# Fitting an antibody Fv to a SpoVG family protein

How can a binder grip a surface where charged side chains and polar backbone groups lie beside hydrophobic patches? Burying nonpolar surface is generally favorable, but each polar group that loses its water needs a new partner. An antibody Fv faces this problem on a SpoVG family protein from Chakrabartyella piscis.

Target sequence: MKIDVKIGDIRENANPKAYATAVLDNCFVVSGIRILNGKHGDFVAMPSYKNSKGEYTDYCHPITKEFKKEFNSAILEAFEQKQLQSLEHEEAPNWSQQQTM

Starting Fv: VH: EVKLVESGGDLVKPGGSLKLSCAASGFTFSKFDMSWVRQTPDKRLEWVATINDYESGSYYPDSVKGRFTISRDNAKNTLYLQMSSLKSEDTAMYYCARPHQKFTDVFAYWGQGTTVTVSS VL: DIELTQSPSSLTVTAGEKVTMSCKSSQSLVYPDYDEVFLTWYQQKPGQPPKLLIYWADERLSGVPDRFTGSGSGRDFTLTISSVQAEDLAVYYCQNYFYDVYTFGAGTKLELK

A model of the two together, with the target as the first chain:
């Protein structure tokens, strides 16, 4: 299955760290995916609603262990790539100038 | 050192309006989400509002949604809370709060608070 | 809505005793399939703002004495003070972050005999 991921703006000091959208086989969109940082690292939470009992329930989710791993990995890999791109653009242009002062 | 100083608390009548301010220093203000948390006279804590570091997103509990507006001025290192349609239930000490640098689901730094009293 | 119920509402103990206090959620606070939970404990002394003690249910903030231990998952969380000291007299609050919402418990007041 083809999974195309778009990562929203990265929020360095917040949870969720970003929102994501996944397009499955160019024919189905999952939006409102959350990327959170927890005790065991970054993880993916599916879009959810509060049911009549006040409990959060996923709107949708992968139903096989294999696809769940594939889906989550695609989201987290895209997130990591966007983080690396953001860091490269935020680096100081010339750190050696501090040494000459 | 991180420093947060709230101001603007006052005595107001029900239905009135008030704007709170929080002056921030000792950190890069524009890189942090900021929050207001209040403590009512019975010592209960209640989250009131959060604004993200870009001013584009704000979050509220249902108890204040539509009545309170959180805002920030990153050039002045200042957080604001515009309160309107005030009720007696809004009587509280209002704290400005910032997350931890790494654990952003917590309120790691708090000001000393400013008191809002809503009374006839 | 998530509700956090703390019990007991107050405790009176002798210095050196072990204290355990409870924070119970109206629903599970664990993100499914990730065993991740955002449950926080704060200490508040009179005239001061709350002070962060424990994050992620069981992680002590740097500098917090090791007599403070957080535990639990799902709906049931505890804060334990293994040997209470005079400076531990405070109100203790639990707080949760779940799907963009912060919720506080009502607090447990700790007093010394």
């Amino acid at each position: 299955m083809k999974i195309d991921v778009k990562i929203g703006d990265i929020r360095e000091n917040a949870n969720p760290k970003a929102y994501a959208t996944a397009v499955l086989d160019n024919c189905f969109v999952v939006s409102g995916i959350r990327i959170l940082n927890g005790k065991h690292g970054d993880f993916v939470a599916m879009p959810s609603y509060k049911n009549s009992k006040g409990e959060y329930t996923d709107y949708c989710h992968p139903i096989t262990k294999e696809f769940k791993k594939e889906f989550n990995s695609a989201i987290l890999e895209a997130f990591e790539q966007k983080q690396l791109q953001s860091l490269e653009h935020e680096e100081a242009p010339n750190w050696s100038q501090q040494q000459t002062m | 050192e991180v420093k947060l100083v709230e101001s603007g608390g006052d005595l107001v009548k029900p239905g009135g309006s008030l704007k709170l301010s929080c002056a921030a220093s000792g950190f890069t203000f524009s890189k942090f989400d900021m929050s207001w948390v209040r403590q009512t006279p019975d010592k209960r804590l209640e989250w009131v509002a959060t604004i993200n570091d870009y001013e584009s997103g704000s979050y509220y509990p249902d108890s204040v949604k539509g009545r309170f507006t959180i805002s920030r001025d990153n050039a002045k290192n200042t957080l604001y809370l515009q309160m309107s349609s005030l009720k007696s239930e809004d009587t509280a000490m209002y704290y400005c709060a910032r997350p931890h640098q790494k654990f952003t689901d917590v309120f790691a730094y708090w000001g000393q608070g400013t008191t809002v009293t809503v009374s006839s | 809505d998530i509700e956090l119920t703390q019990s007991p509402s107050s405790l009176t103990v002798t210095a050196g005793e072990k204290v355990t206090m409870s924070c119970k959620s109206s629903q599970s606070l664990v993100y499914p399939d990730y065993d991740e939970v955002f449950l926080t404990w704060y200490q508040q002394k009179p005239g001061q703002p709350p002070k962060l003690l424990i994050y992620w249910a069981d992680e002590r903030l740097s500098g917090v004495p090791d007599r403070f231990t957080g535990s639990g998952s799902g709906r049931d969380f505890t804060l334990t003070i293994s040997s209470v000291q005079a400076e531990d007299l405070a109100v203790y609050y639990c707080q949760n972050y779940f799907y963009d919402v912060y919720t506080f418990g009502a607090g447990t007041k700790l007093e010394l005999k």

All structures and binding outcomes here are computed predictions, not measurements. Binder residues are marked VH or VL, and numbering runs sequentially along each chain, without an antibody numbering scheme. The starting Fv is the first running best.

## 1. VH D105Y and VL Y31R

Problem: VH D105 only grazes target N15, while VL Y31 rests against target L36, F43 and A45. What follows when they become tyrosine and arginine, respectively?

Solution: Predicted binding is about unchanged, and the starting Fv stays. The pose shifts, VL R31 forms a salt bridge with target D58, and VH Y105 brushes target N37. New contacts, including some to target R11, may offset the lost packing and hydrogen bonds.

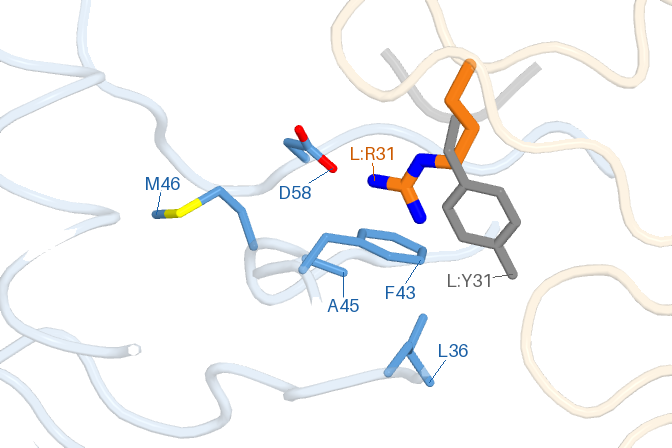
VL Y31R, with the old side chain gray, the new one orange and target L36, F43, A45 and D58 blue. Only one of the repeated predictions is pictured each time, with dashes for its possible hydrogen bonds; the text goes by what most predictions agree on, which may be fewer bonds.

## 2. VL Y34W

Problem: In CDR-L1, VL Y34 lies against target F43 and V44 and hydrogen-bonds to the V44 backbone and N72. How does tryptophan compare?

Solution: The mutant ranks better and becomes the running best. VL W34 keeps the packing and the backbone bond, and trades the bond to target N72 for packing against it. The larger indole probably covers more surface while still supplying a hydrogen-bond donor.

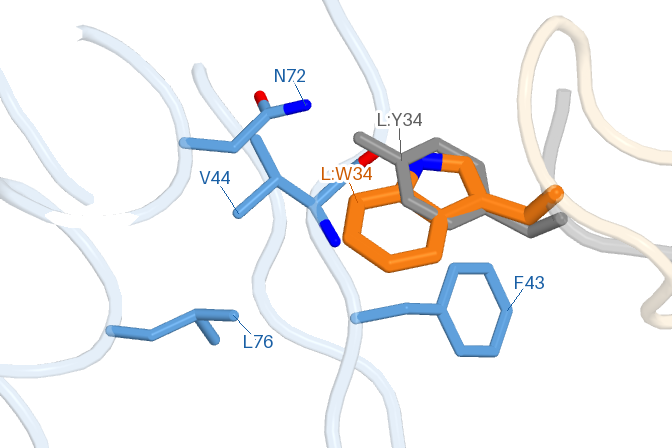
VL Y34W beside target F43, V44, N72 and L76.

## 3. VH Y59F and VL F38N

Problem: VH Y59 scarcely reaches target Y19, whereas VL F38 covers target L36, N37, G38 and F43. What happens when the first loses its hydroxyl and the second becomes an amide?

Solution: Predicted binding is reduced, so neither mutation is kept. The pose moves, and neither new residue holds a lasting contact. Losing the VL ring is the likelier cause, given its broader contacts, though this pair cannot establish that.

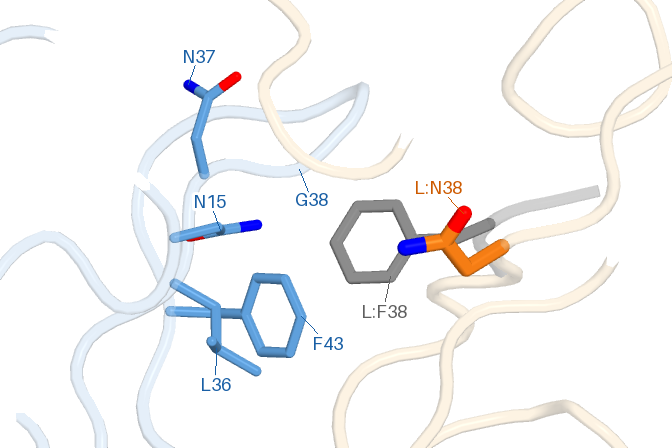
VL F38N beside target L36, N37, G38 and F43.

## 4. VH Y54D

Problem: VH Y54, in CDR-H2, leans on target R11. What does an acidic side chain do here?

Solution: The mutant ranks about the same and is not adopted. VH D54 sits near the like charge of target D9 instead of pairing with R11. The aromatic contact therefore seems to contribute little.

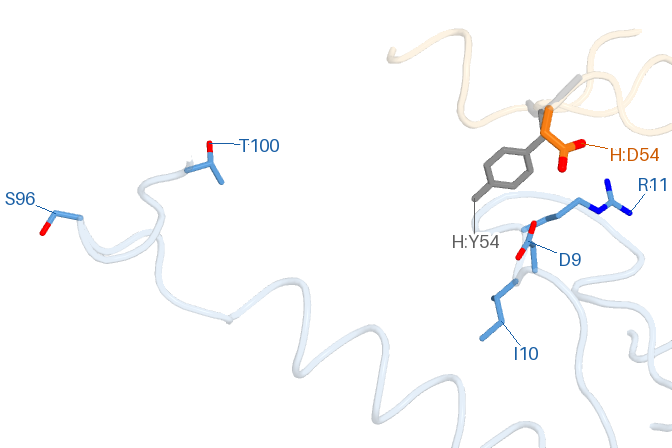
VH Y54D with target D9, I10 and R11.

## 5. VL F38L

Problem: VL F38 spans target L36, N37, G38 and F43. How does leucine, also hydrophobic, fare in its place?

Solution: The mutation is expected to reduce affinity, and phenylalanine stays. VL L38 only skims target N37, against which VL W56 now packs. Hydrophobicity alone seems insufficient: like asparagine, leucine lacks the reach and flat face of the ring.

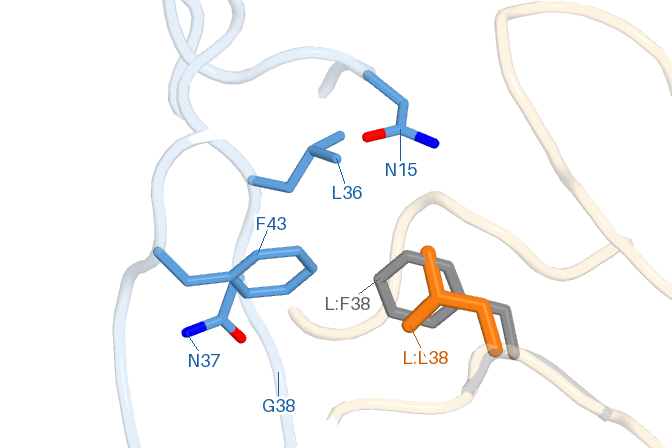
VL F38L with target L36, N37, G38 and F43.

## 6. VH Y54D and VL D33P/W56N/D58Y

Problem: VH Y54 contacts target R11, and VL D33 pairs with target K68. In CDR-L2, VL W56 lies over target G38 and K39, and VL D58 forms a salt bridge with that lysine. What comes of replacing all four?

Solution: The mutant ranks far worse and is dropped. No reliable pose emerges to explain why. Since VH Y54D alone is neutral, suspicion falls on the VL mutations, which may release target K39 or distort CDR-L1 through proline.

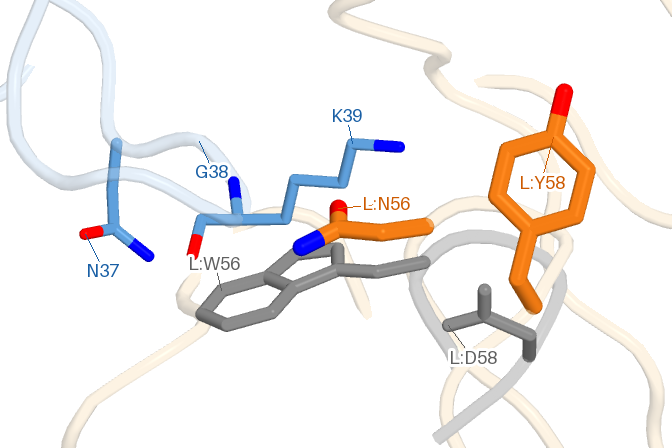
VL W56N/D58Y near target N37, G38 and K39.

## 7. VL D33G/V101R

Problem: VL D33 packs against target K68 and pairs with its charge, while VL V101 brushes target Y56. What is the effect of glycine and arginine?

Solution: Predicted binding hardly changes, and the running best stands. VL G33 gives up the salt bridge, while VL R101 hydrogen-bonds to target Y56. Either the bridge is worth little or the new bond compensates.

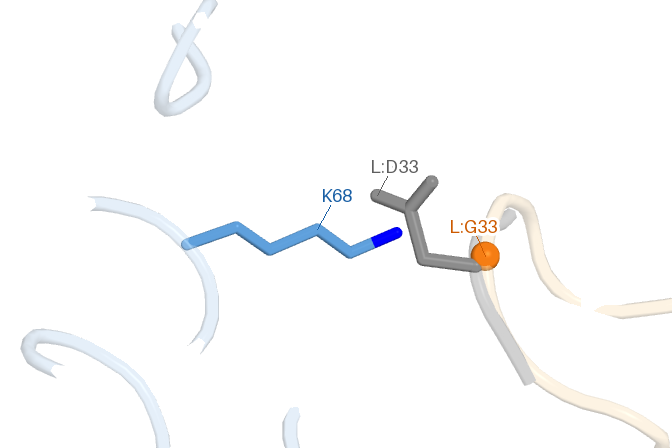
VL D33G beside target K68.

## 8. VH N52W and VL W34L

Problem: VH N52 lightly touches target R11. VL W34 meets target F43, V44 and N72 and bonds to the V44 backbone. How does adding one tryptophan and removing the other play out?

Solution: The pair is predicted to destabilize the complex and is discarded. Its pose is uncertain. Leucine cannot donate the indole's hydrogen bond, which is a plausible cause, but new bulk at VH 52 could also interfere.

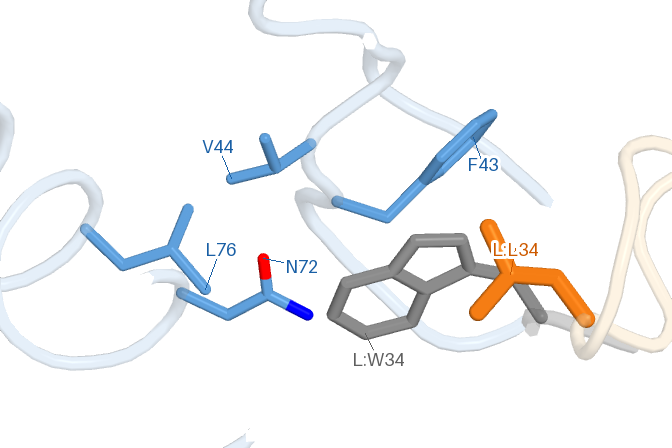
VL W34L with target F43, V44, N72 and L76.

## 9. VH N52Y and VL Y31R

Problem: VH N52 is at the fringe of target R11, and VL Y31 covers target L36, F43 and A45. How does the arginine mutation behave with a different partner?

Solution: This mutant ranks worse, leaving the running best in place. Its contacts cannot be assigned with confidence. Because VL Y31R is tolerated in mutant 1, the accompanying mutation probably matters, and a large ring at VH 52 may fit poorly.

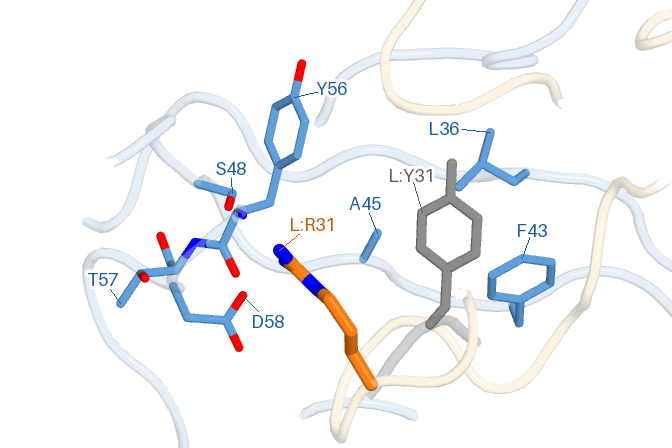
VL Y31R laid onto the earlier design's pose, near target L36, F43, A45 and D58.

## 10. VH T28L and VL D33A/D100Y/V101I

Problem: VL D33 and D100 form salt bridges with target K68 and R34, respectively. VH T28 grazes target Q97, and VL V101 grazes target Y56. What if all four become more hydrophobic?

Solution: Predicted binding is greatly reduced, and nothing carries forward. There is no dependable pose. Mutant 7 tolerates losing the K68 bridge, so the R34 bridge is the stronger suspect, although it is not tested alone.

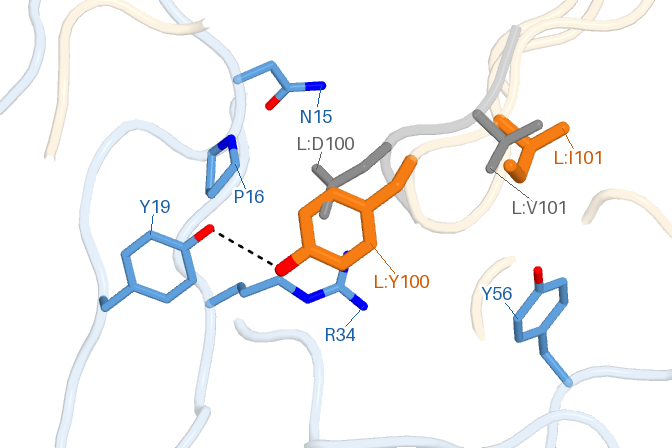
VL D100Y/V101I near target Y19, R34 and Y56.

## 11. VH N52W and VL Q27N/D58E/Y97M

Problem: VH N52 skims target R11, and VL Q27 touches target E55 and bonds to the backbone of G54 and Y56. VL D58 pairs with target K39, while VL Y97 packs against target N15 and bonds to its backbone. How does this combination rank?

Solution: It ranks worse and is set aside. Without a trustworthy pose, the cause stays open. A shorter amide at VL 27, a missing hydroxyl at VL 97 and bulk at VH 52 are all candidates.

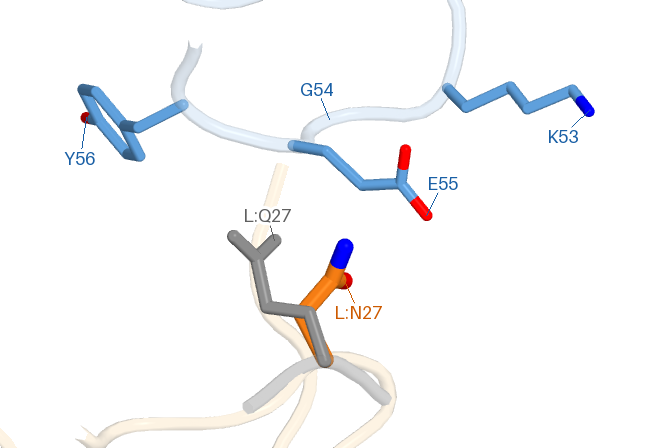
VL Q27N alongside target K53, G54, E55 and Y56.

## 12. VH D105E and VL F98Y

Problem: VH D105 in CDR-H3 hardly reaches target N15, and VL F98 in CDR-L3 sits against target Y56. What do an extra methylene and a hydroxyl change?

Solution: Together they are expected to enhance affinity, and both enter the running best. VH E105 hydrogen-bonds to target N15 and VL Y98 retains the ring contact, although VL F38 loses its packing with target L36. Glutamate's longer reach is a plausible explanation, but the two effects are not separated.

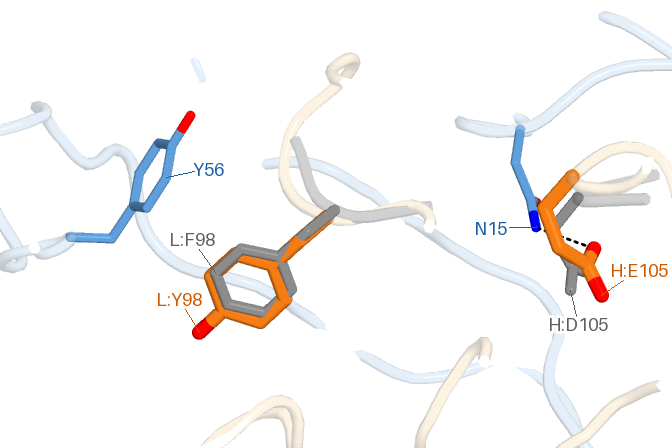
VL F98Y and VH D105E with target N15 and Y56.

## 13. VL D33V/D100S

Problem: VL D33 and D100 still pair with target K68 and R34. Can valine and serine take their places?

Solution: The mutant is predicted to destabilize the complex severely and is rejected. No pose is reliable, but neither replacement can form a salt bridge. Small serine and bulky tyrosine at VL 100 both accompany large losses, which suggests that charge matters more than size.

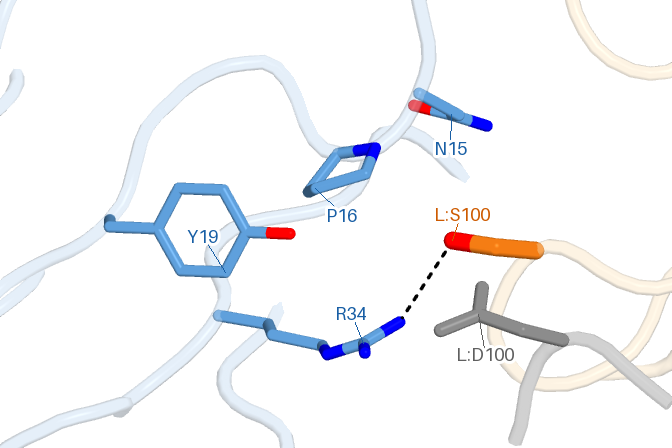
VL D100S near target N15, P16, Y19 and R34.

## 14. VH Y54D and VL V30S

Problem: VH Y54 now rests against target D9, and VL V30 has no persistent target contact. What happens when both become small and polar?

Solution: Predicted binding is improved, making this the running best. Neither new residue holds on to the target, and VH Y59 loses a hydrogen bond to target Y19, so the contacts do not explain the gain. Given the neutral result for VH Y54D earlier, the serine or the changed background may matter.

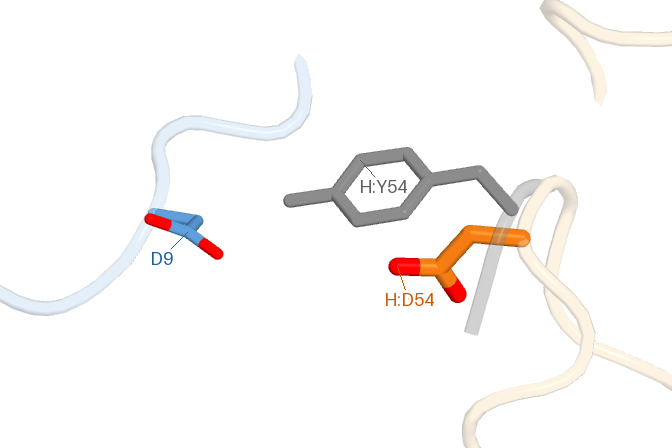
VH Y54D beside target D9.

## 15. VH S58T/K102P/A108G and VL D33G

Problem: None of these VH residues steadily contacts the target, while VL D33 pairs with target K68. What results from introducing a threonine, a proline and two glycines?

Solution: The set is predicted to stabilize the complex, and all four mutations carry forward. VH P102 packs against target N13, and VH F103 settles onto target E12, N13 and A14 as VH F32 and T104 lose their packing there. VL G33 only brushes target K68. Proline may reshape CDR-H3 favorably, but no single mutation can take the credit.

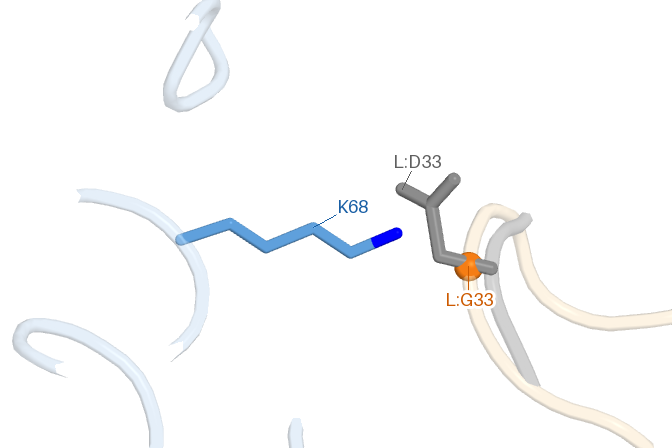
VL D33G with target K68.

## 16. VH P99E and VL V101I

Problem: VH P99, in CDR-H3, has no regular target partner, and VL V101 just reaches target Y56. How do glutamate and isoleucine compare?

Solution: The mutant ranks worse and is not kept. VH E99 grazes target N13 and A14, VL I101 remains marginal, and VL D1 gains a backbone bond to target G54. The contacts show no clear cause, though proline may help hold the loop's shape.

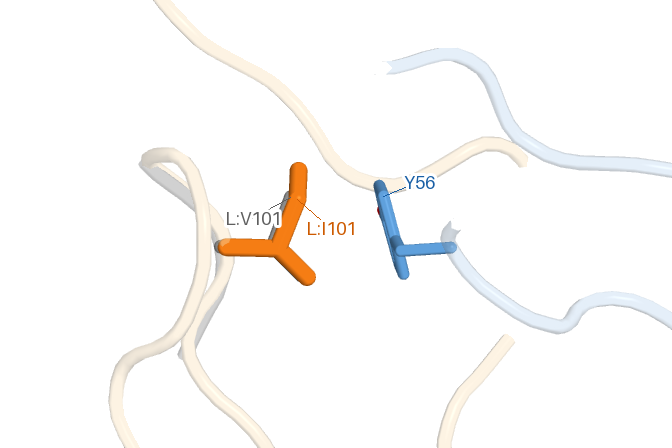
VL V101I beside target Y56.

## 17. VL V101I

Problem: VL V101 makes only glancing contact with target Y56. What does isoleucine do by itself?

Solution: Predicted binding is essentially unchanged, so valine stays. The contact remains slight, VL D1 again bonds to target G54, and VL Y97 loses its packing with target N15. This result points to VH P99E as the liability in mutant 16.

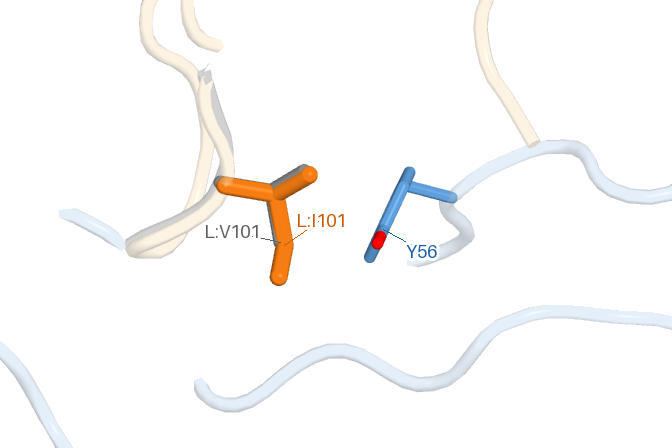
VL V101I with target Y56.

## 18. VH D33N/D53S and VL E36D/D100N

Problem: VH D33 pairs with target R11, VH D53 bonds to target N13, and VL D100 pairs with target R34. VL E36 packs against target G38, H40 and F43, bonding to H40 and the K39 and H40 backbone. What follows from neutralizing three acids and shortening the fourth?

Solution: Affinity is expected to fall sharply, and the running best is retained. VH N33 loses the salt bridge, and VH S53 has no stable contact. VL D36 keeps the backbone bonds but packs less, while VL N100 holds target R34 by hydrogen bonding alone. Lost charge pairing with the arginines is a likely contributor, though no mutation is isolated.

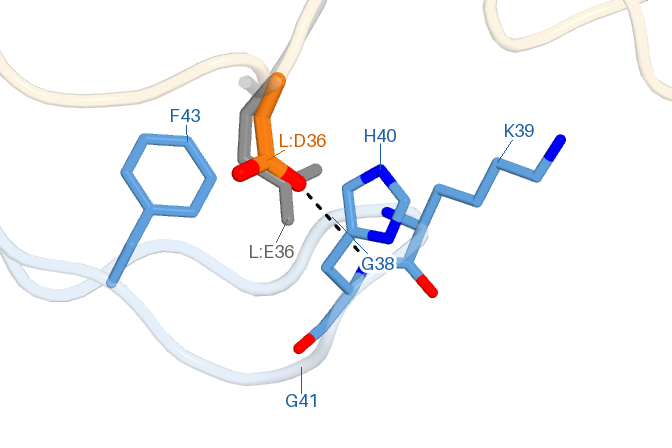
VL E36D near target G38, K39, H40 and F43.

## The final design and what the target wants

Mutant 15 is the overall best and ranks far better than the start. It carries VH Y54D/S58T/K102P/D105E/A108G and VL V30S/D33G/Y34W/F98Y, and its interface is predicted with confidence.

Final Fv: VH: EVKLVESGGDLVKPGGSLKLSCAASGFTFSKFDMSWVRQTPDKRLEWVATINDDESGTYYPDSVKGRFTISRDNAKNTLYLQMSSLKSEDTAMYYCARPHQPFTEVFGYWGQGTTVTVSS VL: DIELTQSPSSLTVTAGEKVTMSCKSSQSLSYPGWDEVFLTWYQQKPGQPPKLLIYWADERLSGVPDRFTGSGSGRDFTLTISSVQAEDLAVYYCQNYYYDVYTFGAGTKLELK

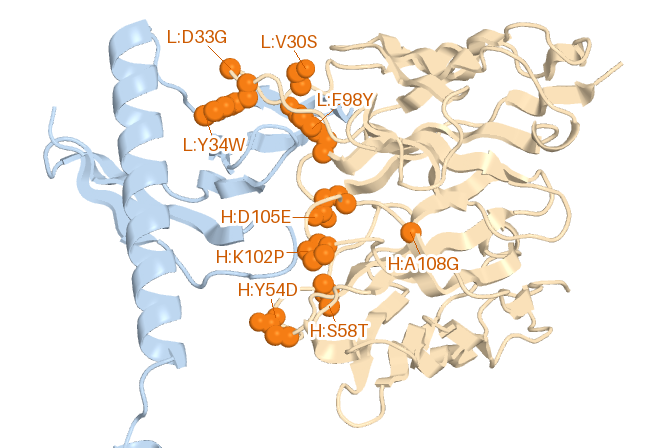
The final complex, with the target pale blue, the binder pale orange and side chains that differ from the start as orange spheres.

The predictions favor aromatic coverage around target F43. Single mutations give the clearest evidence, supporting tryptophan at VL 34 and phenylalanine at VL 38. VL Y31 completes that patch, while VL Y98 and Y99 meet target Y56.

They also favor well-placed acids, although this evidence comes from combined mutations. VL D100 faces target R34, VH D33 faces target R11, and VL D58 joins VL W56 at target K39. Glutamate at VL 36 reaches the target's K39 and H40 loop, and at VH 105 it reaches target N15. The salt bridge to target K68 appears dispensable.

In CDR-H3, the favored design has prolines at VH 99 and 102, with VH F103 against the target's loop around N13. The predictions argue against glutamate at VH 99, smaller nonaromatic residues at VL 38 and, more tentatively, leucine at VL 34 or large rings at VH 52. The largest predicted losses accompany combinations that remove the acid facing target R34 or the partners of target K39.